The target is a bacterial protein-tyrosine-phosphatase: MKFVTTLHKGWSILTRRLREQGVWVTLQWAWGRGLSYVTGVPVLRYSRVTPQLYVGPQFNAAGKRALEREGITAVVNLRTEFDDAAHGLAFPHYCYLPTIDDDSPSAEHFQRGVDFIRAQIAAGRKVYIHCKAGVGRAPTLAAAYLIAEGDTLDGAIARIKQARPFITITPPQMAALRTYAAELEQLRD

The starting antibody Fv, numbered sequentially along each chain, is: VH: QVQLVQSGAEVKKPGSSVKVSCKASGYLNRIDAISWVRQAPGQGLEYLGYIYPISGFANYNEKFKGRVTITADKSTSTAYMELSSLRSEDTAVYYCARSRVPRRFDLYFDVWGQGTMVTVSS VL: DVVMTQSPLSLPVTLGQPASISCRSSQSRVHSGGKLEVNWFQQRPGQSPRRLIYKTSNRASGVPDRFSGSGSGTDFTLKISRVEAEDVGVYYCMQGTQTPLTFGQGTKLEIK

Here is the predicted structure of the unmutated complex.
């Protein structure tokens, strides 16, 4: 039952990605996400959006050590279902913003997350933003940060896709990003 | 123009703590940051930390980490700075200052409070 | 940490004459990869600081046009074209784009 259900979900995800993102991006997804899922260690090539900003999946203890070797000391976790601190995986600078999967961070979580990321980067730290798979919630907050730093919405997403081409930002997440960008423009004198 | 009004002067004993308030004359919004800076008698200016009052996110100068706590009450547009384990070296005027951060991070202190003298003596 | 070094630390000036205050940073860029920018503040005797210049060269609202800022890289300058009696006080440069925020030591401007 669980094995057969898992195969059906895996096949469904694969065929949808082939249809929507093409063969090359689907192969990058399969290798990048598949390897990190099995090992618990993020594939950093697909995570480094800027020299200080990383977006990726959940990690285990080995993954934490790999992130530490990369110089990461600050983490944002967007999972409702898993708190890194409760599992001995918290980094010294930790921001927990529980967000329902496929849903957008709240306006409060956008603000708190962006403020945290700005502070860590201004202090010369590297920040790793994660959810479960690193394709929805985490890229959404990363895009909000890049917009706050001056990127257009499309430009922010394009920068993230240059590192992590298989991200999948949902319609609610995209709508929230559009709202966030518009609100920032209104607050500008 | 927003004005920042701070709480009154305080005299404290070594080892105690002090909490200074900073009230904005209007509502603060999510792009506003309140920073804290001190000036010992005859000395220059020294950064302590800042807060975004709406989100509640605070950041601290590592020199003071563990002794400084910065908080805010967004409903009253008031920020607070608490310094614990006071020493005679903490005698200074404590200022709050506002910066607006709509996009890129830049704390440039466009408005300053009047200052709060904190004296630490036996 | 970015070190901001001001010179001179004491500046006696004759009324109506120009004054110039230098601020040198220990680095020309910030952690976010952008250029370092400098702010200038004036602190009159017994008062809190007030902003004169932000982002190196932009004069703050209500600041007389005799004040100007310039500079790039690691070298920044505040100029007063004609010193007036009300200009007495201590002048500070500051960088606000990288934490911890750091100030110069201050330059005390006095009338001869």
């Amino acid at each position: 039952m669980k094995f057969v259900t898992t195969l059906h979900k895996g096949w469904s995800i694969l065929t949808r990605r082939l249809r929507e993102q093409g063969v090359w991006v689907t192969l990058q997804w399969a290798w990048g996400r598949g390897l990190s899922y099995v090992t618990g260690v993020p594939v950093l090539r697909y995570s480094r959006v800027t020299p200080q900003l990383y977006v990726g999946p959940q990690f285990n203890a080995a993954g934490k050590r790999a992130l530490e070797r990369e110089g990461i000391t600050a983490v944002v976790n967007l999972r409702t279902e898993f708190d890194d601190a409760a599992h001995g995986l918290a980094f010294p600078h930790y921001c927990y913003l529980p967000t329902i999967d496929d849903d957008s961070p709240s306006a409060e979580h956008f603000q708190r997350g962006v403020d945290f990321i700005r502070a860590q980067i201004a202090a010369g730290r590297k920040v790793y933003i994660h959810c479960k798979a690193g394709v929805g919630r985490a890229p959404t907050l990363a895009a909000a940060y890049l917009i706050a730093e001056g990127d257009t919405l499309d430009g922010a997403i394009a920068r993230i896709k240059q590192a992590r081409p298989f991200i999948t930002i949902t319609p609610p997440q995209m709508a929230a990003l559009r709202t966030y960008a518009a609100e920032l423009e209104q607050l500008r004198d | 123009q927003v004005q920042l009004v701070q709480s009154g002067a305080e005299v404290k004993k070594p080892g105690s703590s002090v909490k200074v308030s900073c009230k904005a004359s209007g509502y603060l919004n999510r792009i506003d940051a309140i920073s804290w800076v001190r000036q010992a008698p005859g000395q220059g200016l020294e950064y302590l930390g800042y807060i975004y009052p709406i989100s509640g996110f605070a950041n601290y100068n590592e020199k003071f980490k563990g002794r400084v706590t910065i908080t805010a009450d967004k409903s009253t547009s008031t920020a607070y700075m608490e310094l614990s384990s006071l020493r005679s070296e903490d005698t200074a005027v404590y200022y709050c200052a506002r910066s607006r951060v709509p996009r890129r991070f830049d704390l440039y202190f466009d408005v300053w409070g009047q200052g709060t003298m904190v004296t630490v003596s036996s | 940490d970015v070190v901001m070094t001001q010179s001179p630390l004491s500046l006696p000036v004759t009324l109506g004459q120009p004054a110039s205050i230098s601020c040198r940073s220990s680095q020309s860029r910030v952690h976010s990869g952008g250029k370092l920018e400098v702010n200038w503040f004036q602190q009159r005797p017994g008062q809190s600081p007030r902003r004169l210049i932000y982002k190196t060269s932009n004069r703050a609202s209500g600041v007389p046009d005799r004040f100007s800022g310039s500079g790039s890289g690691t070298d920044f300058t505040l100029k007063i074209s004609r010193v007036e009696a009300e200009d007495v006080g201590v002048y500070y440069c500051m960088q606000g784009t990288q934490t911890p925020l750091t100030f110069g030591q201050g330059t005390k401007l006095e009338i001869k």

Every structure and every change in binding described here is a computational prediction, and none is a measurement.

The first variant combines VH Phe57→Asn, Arg100→Asn, Val101→Trp and Phe105→Met, and it is a poorer predicted binder than the start. In the starting design, VH Phe57 rests against target Asp115, Phe116 and Ala119, and VH Arg100 forms a salt bridge with target Asp189. VH Val101 makes a backbone hydrogen bond to target Arg118, while VH Phe105 meets target Ala122. The variant cannot be placed reliably on the target, so its contacts are unknown and no single mutation can be blamed. The start remains the running best.

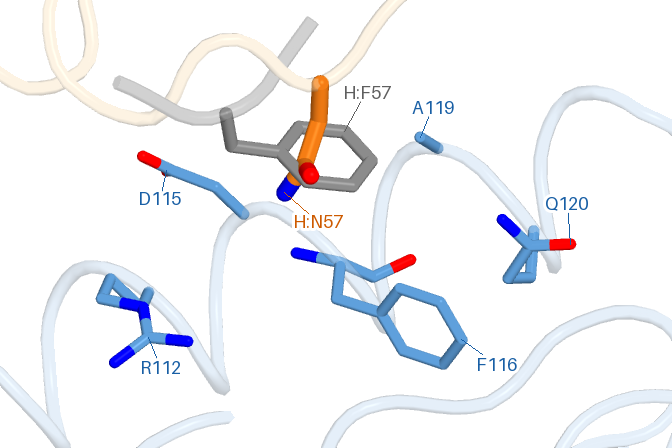
VH Phe57→Asn is shown with the old side chain in gray, the new one in orange, and target residues including Asp115, Phe116 and Ala119 in blue. These views use one predicted model apiece and draw its polar contacts as dashes; the discussion ignores those that don't recur across predictions.

VH Arg104→Gly, in CDR-H3, gives a far better predicted binder. The arginine lies against target Glu149 and hydrogen-bonds to its backbone. Glycine gives up those contacts but keeps the main-chain hydrogen bond with target Ala148, and it takes over from VH Val101 and Arg103 in bonding to target Arg118. Having no side chain, glycine may let the loop settle against the target with less strain. This variant becomes the running best.

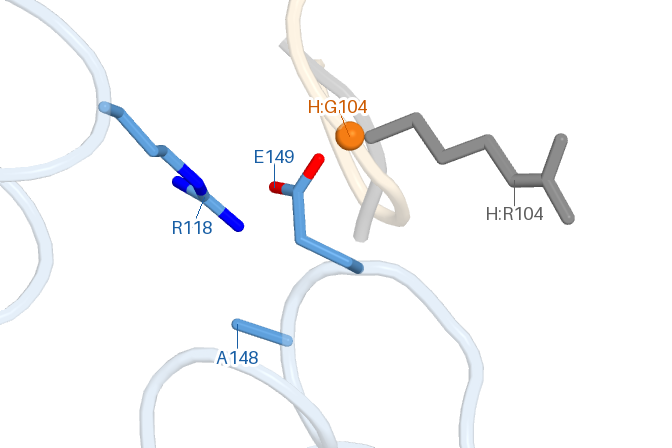
VH Arg104→Gly is shown beside target Arg118, Ala148 and Glu149.

With VH Arg30→Leu, Tyr50→Glu, Gly56→Phe and Pro102→Leu, the design is a poorer predicted binder than the running best. In CDR-H1, VH Leu30 touches target Ala107, Glu108, Gln111 and Tyr180, but cannot replace the arginine's salt bridge to target Glu183. VH Leu102 meets target Leu184 and Arg188 without the proline's backbone hydrogen bond, and neither VH Glu50 nor Phe56 finds a lasting partner. VH Gly104 and Phe105 also lose contacts. The missing polar interactions may outweigh the new packing, though the mutations cannot be judged separately. None is kept.

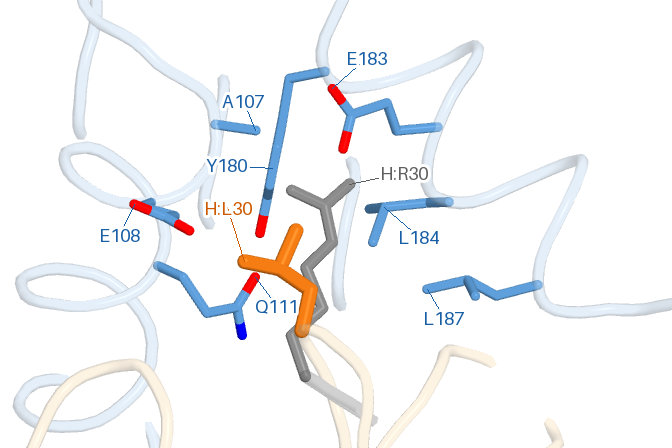
VH Arg30→Leu appears among target residues including Glu108, Gln111, Tyr180 and Glu183.

Combining VH Arg30→Lys, Tyr50→Val, Gly56→Gln and Gly104→Ala yields a poorer predicted binder. VH Lys30 preserves the salt bridge to target Glu183 but loses the arginine's hydrogen bonds with target Gln111 and Tyr180. VH Ala104 only grazes target Arg118 and Ala148, where glycine bonds to both. VH Gln56 adds a backbone hydrogen bond to target Arg112, and VH Val50 makes no stable contact. Even conservative changes at VH 30 and 104 may therefore be costly, although neither is isolated here. The running best stands.

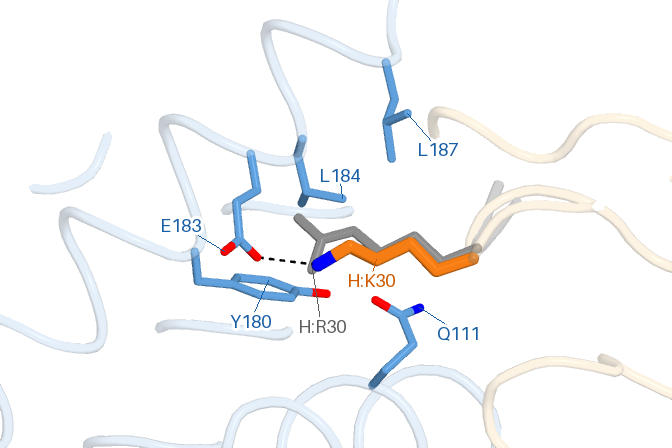
VH Arg30→Lys is drawn with target Gln111, Tyr180, Glu183, Leu184 and Leu187.

VH Ile54→Tyr, in CDR-H2, makes a better predicted binder. Isoleucine has no consistent contact, whereas tyrosine lies against target Glu108 and Gln111. Its longer, flat side chain probably reaches a helical surface that isoleucine cannot. Elsewhere, VH Arg30 gains a hydrogen bond to target Gln111, and the framework residue VH Lys74 gains a salt bridge to target Glu108. VH Tyr54 joins Gly104 in the running best.

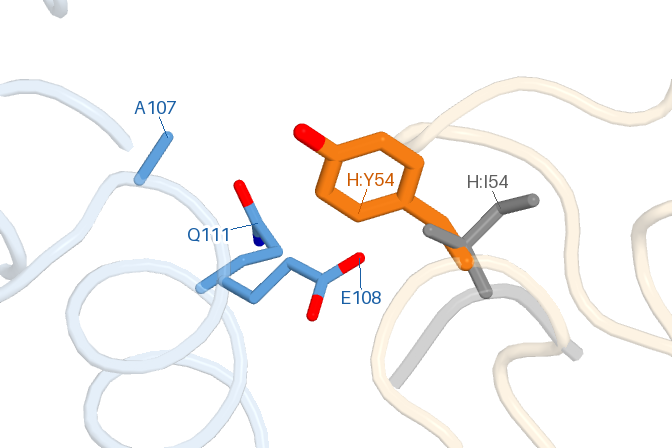
VH Ile54→Tyr is shown near target Ala107, Glu108 and Gln111.

VH Tyr108→Ser leaves predicted binding about the same. Neither side chain at this CDR-H3 position engages the target consistently, which may explain why removing a whole aromatic ring matters so little. The running best is unchanged.

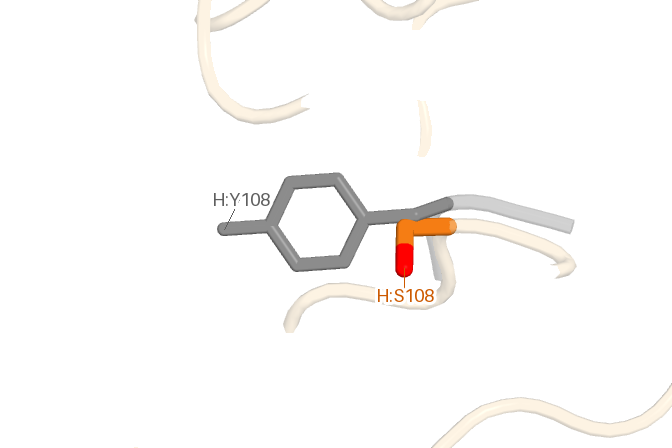
VH Tyr108→Ser is shown with no target residue near enough to draw.

The variant with VH Asn29→Lys, in CDR-H1, is a poorer predicted binder and is set aside. Both residues touch target Leu187, but with lysine present, neighboring VH Arg30 loses its contact with target Leu184, while VH Arg103 gains one with target Glu149. A long, positive side chain might disturb the arginine next to it, though the contacts at VH 29 itself do not explain the result.

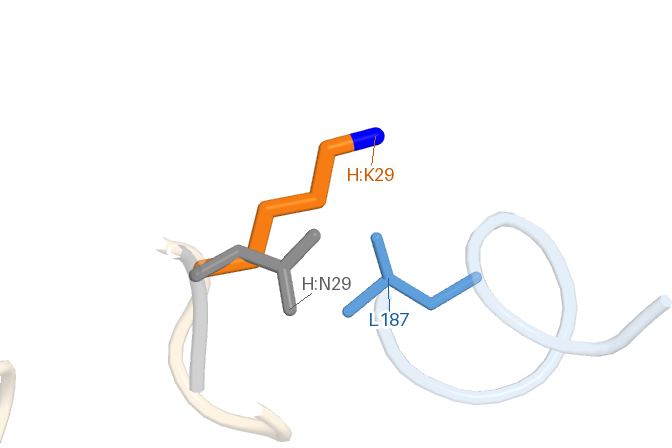
VH Asn29→Lys is drawn next to target Leu187.

Together, VH Arg30→Gly, Tyr52→Lys, Phe57→Met and Arg103→Pro produce a far poorer predicted binder. They remove the side chain that pairs with target Glu183, the aromatic rings that lie against target Asp115, and an arginine that touches target Arg188 despite their like charges. Proline could also restrict the shape of CDR-H3. The modelled complex is too uncertain to show new contacts, so the loss cannot be assigned among these mutations, and all are dropped.

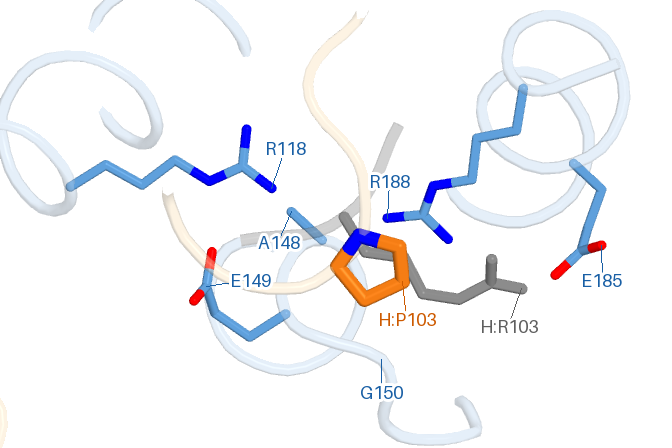
VH Arg103→Pro appears with target residues including Arg118, Glu149, Glu185 and Arg188.

VH Arg30→Asn, on its own, gives a far poorer predicted binder. Asparagine still touches and hydrogen-bonds to target Gln111, but the salt bridge to target Glu183 and the contacts with target Leu184 and Leu187 disappear. Arginine seems to do two jobs here: its charged tip pairs with the acid, and its long stem covers the leucines. A short, neutral amide does neither. VH Arg30 stays.

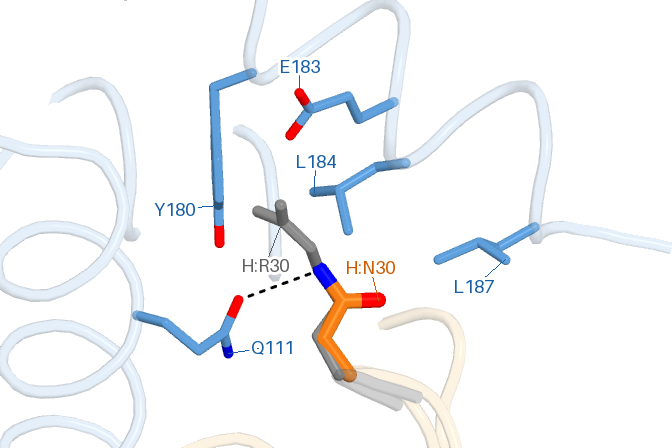
VH Arg30→Asn is shown with target Gln111, Tyr180, Glu183, Leu184 and Leu187.

VH Tyr54→Asn results in a poorer predicted binder. Where the ring lies against target Glu108 and Gln111, asparagine only brushes Gln111. The VH Arg30 hydrogen bond and VH Lys74 salt bridge that arrived with tyrosine are lost, as is the contact between VH Asn29 and target Leu187. Since both isoleucine and asparagine fall short of tyrosine, reach and a broad ring probably matter more than hydrophobicity or polarity alone. The running best keeps VH Tyr54.

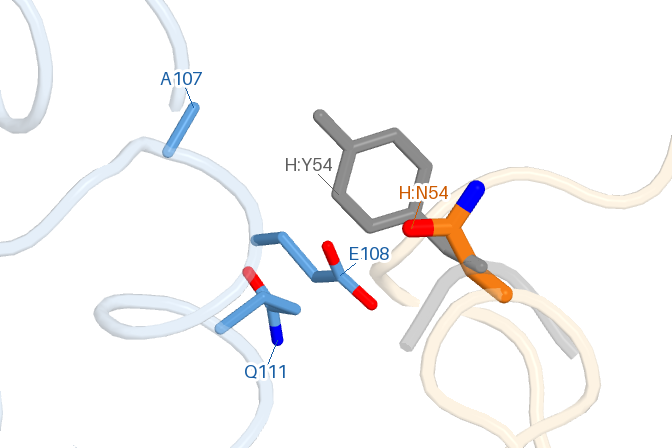
VH Tyr54→Asn is drawn beside target Ala107, Glu108 and Gln111.

With VL His31→Met, in CDR-L1, the design is about as good a predicted binder as the running best. Methionine retains histidine's contact with target Ala123 but not with Gly124. Other contacts shuffle: for example, VH Gly104 bonds to target Glu149 instead of Ala148, and target Ala122 loses its main-chain bond with VL Thr99 while gaining contact with VL Ser32. The gains and losses may roughly cancel, and the mutation is not carried forward.

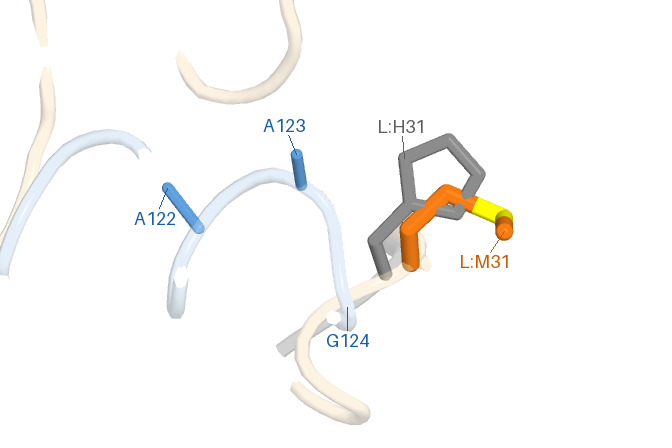
VL His31→Met is shown near target Ala122, Ala123 and Gly124, with the old binder laid onto the new pose.

VH Gly104→Tyr makes the design a poorer predicted binder. Tyrosine leans on target Glu149 and hydrogen-bonds to its backbone, much as the original arginine does. Glycine's bonds to target Arg118 and Ala148 are lost, with VH Arg103 bonding to Arg118 instead, and VH Arg30 slips off target Leu184. Arginine and tyrosine both trail glycine, as does the combination containing alanine, suggesting that this part of the loop fits best without a side chain. VH Gly104 is retained.

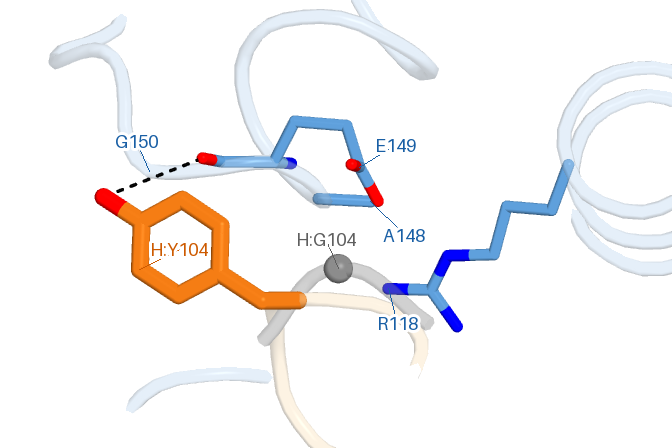
VH Gly104→Tyr appears beside target Arg118, Ala148, Glu149 and Gly150.

A variant carrying VH Asn29→Thr and Tyr108→Ser with VL Thr97→Leu and Thr99→Leu is a better predicted binder. The clearest change is in CDR-L3, where VL Leu99 keeps the main-chain hydrogen bond with target Ala122 and adds packing against target Ala119, Ala122 and Ala123. These alanines offer a small nonpolar patch that should suit leucine. As with the residues they replace, VH Thr29 touches target Leu187, VL Leu97 skims target Ala122, and VH Ser108 has no regular partner. VL Leu99 is thus a plausible source of the gain, but no variant tests it alone. All four mutations enter the running best.

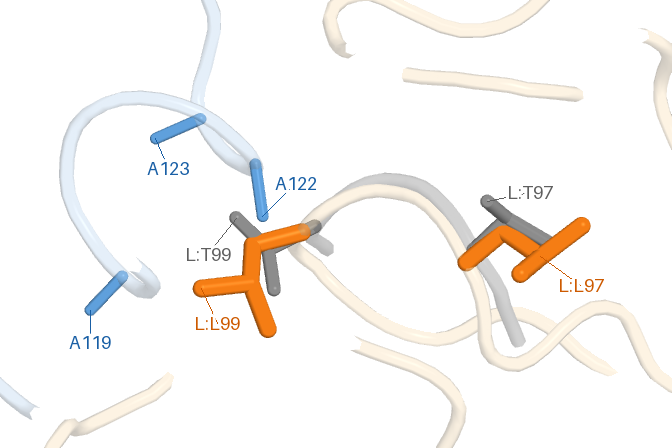
VL Thr99→Leu and Thr97→Leu are shown with target Ala119, Ala122 and Ala123.

VH Ser55→Asn, in CDR-H2, gives a poorer predicted binder. Asparagine preserves the hydrogen bonds to target Arg112 and Asp115 but loses serine's close fit against target Gln111 and Arg112. VH Tyr54 also parts from target Gln111, and VH Arg30 from target Tyr180 and Leu184, although VH Glu62 gains a salt bridge with target Arg125. The larger side chain may nudge the surrounding loops away from the helices. Serine is kept.

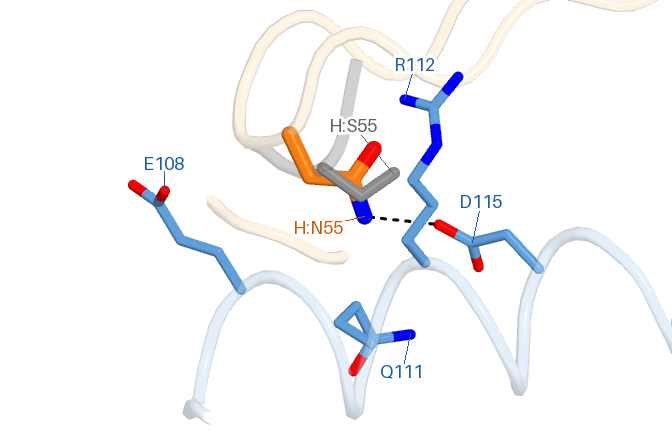
VH Ser55→Asn is drawn with target Glu108, Gln111, Arg112 and Asp115.

The best design overall carries VH Asn29→Thr, Ile54→Tyr, Arg104→Gly and Tyr108→Ser, together with VL Thr97→Leu and Thr99→Leu. It is a far better predicted binder than the start, and its interface is modelled with confidence.

Its sequence is: VH: QVQLVQSGAEVKKPGSSVKVSCKASGYLTRIDAISWVRQAPGQGLEYLGYIYPYSGFANYNEKFKGRVTITADKSTSTAYMELSSLRSEDTAVYYCARSRVPRGFDLSFDVWGQGTMVTVSS VL: DVVMTQSPLSLPVTLGQPASISCRSSQSRVHSGGKLEVNWFQQRPGQSPRRLIYKTSNRASGVPDRFSGSGSGTDFTLKISRVEAEDVGVYYCMQGLQLPLTFGQGTKLEIK

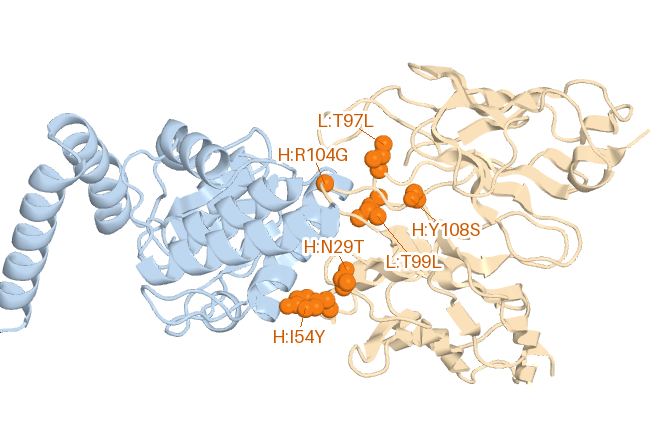
The whole final complex is shown with the target in pale blue, the binder in pale orange, and side chains that differ from the start as orange spheres.

Against this mostly helical site, the predictions most clearly favor four choices. VH 30 is best served by arginine, which pairs with target Glu183 while covering Leu184 and Leu187. VH 54 benefits from a tyrosine ring against target Glu108 and Gln111, and VH 55 from a small serine that fits beside target Arg112 and bonds to Asp115. VH 104 does best as glycine, offering its backbone to target Arg118 and Ala148.

With less certainty, because the evidence comes from combined mutations, the predictions favor leucine at VL 99 on the target's alanine patch, along with keeping the aromatic rings at VH 52, 57 and 105 that line the target helix from Asp115 to Ala122. VH 108 and VL 31 tolerate the substitutions tried. The predictions argue against a short, neutral residue at VH 30, lysine at VH 29, asparagine at VH 54 or 55, and bulk at VH 104, even when that bulk makes contacts of its own.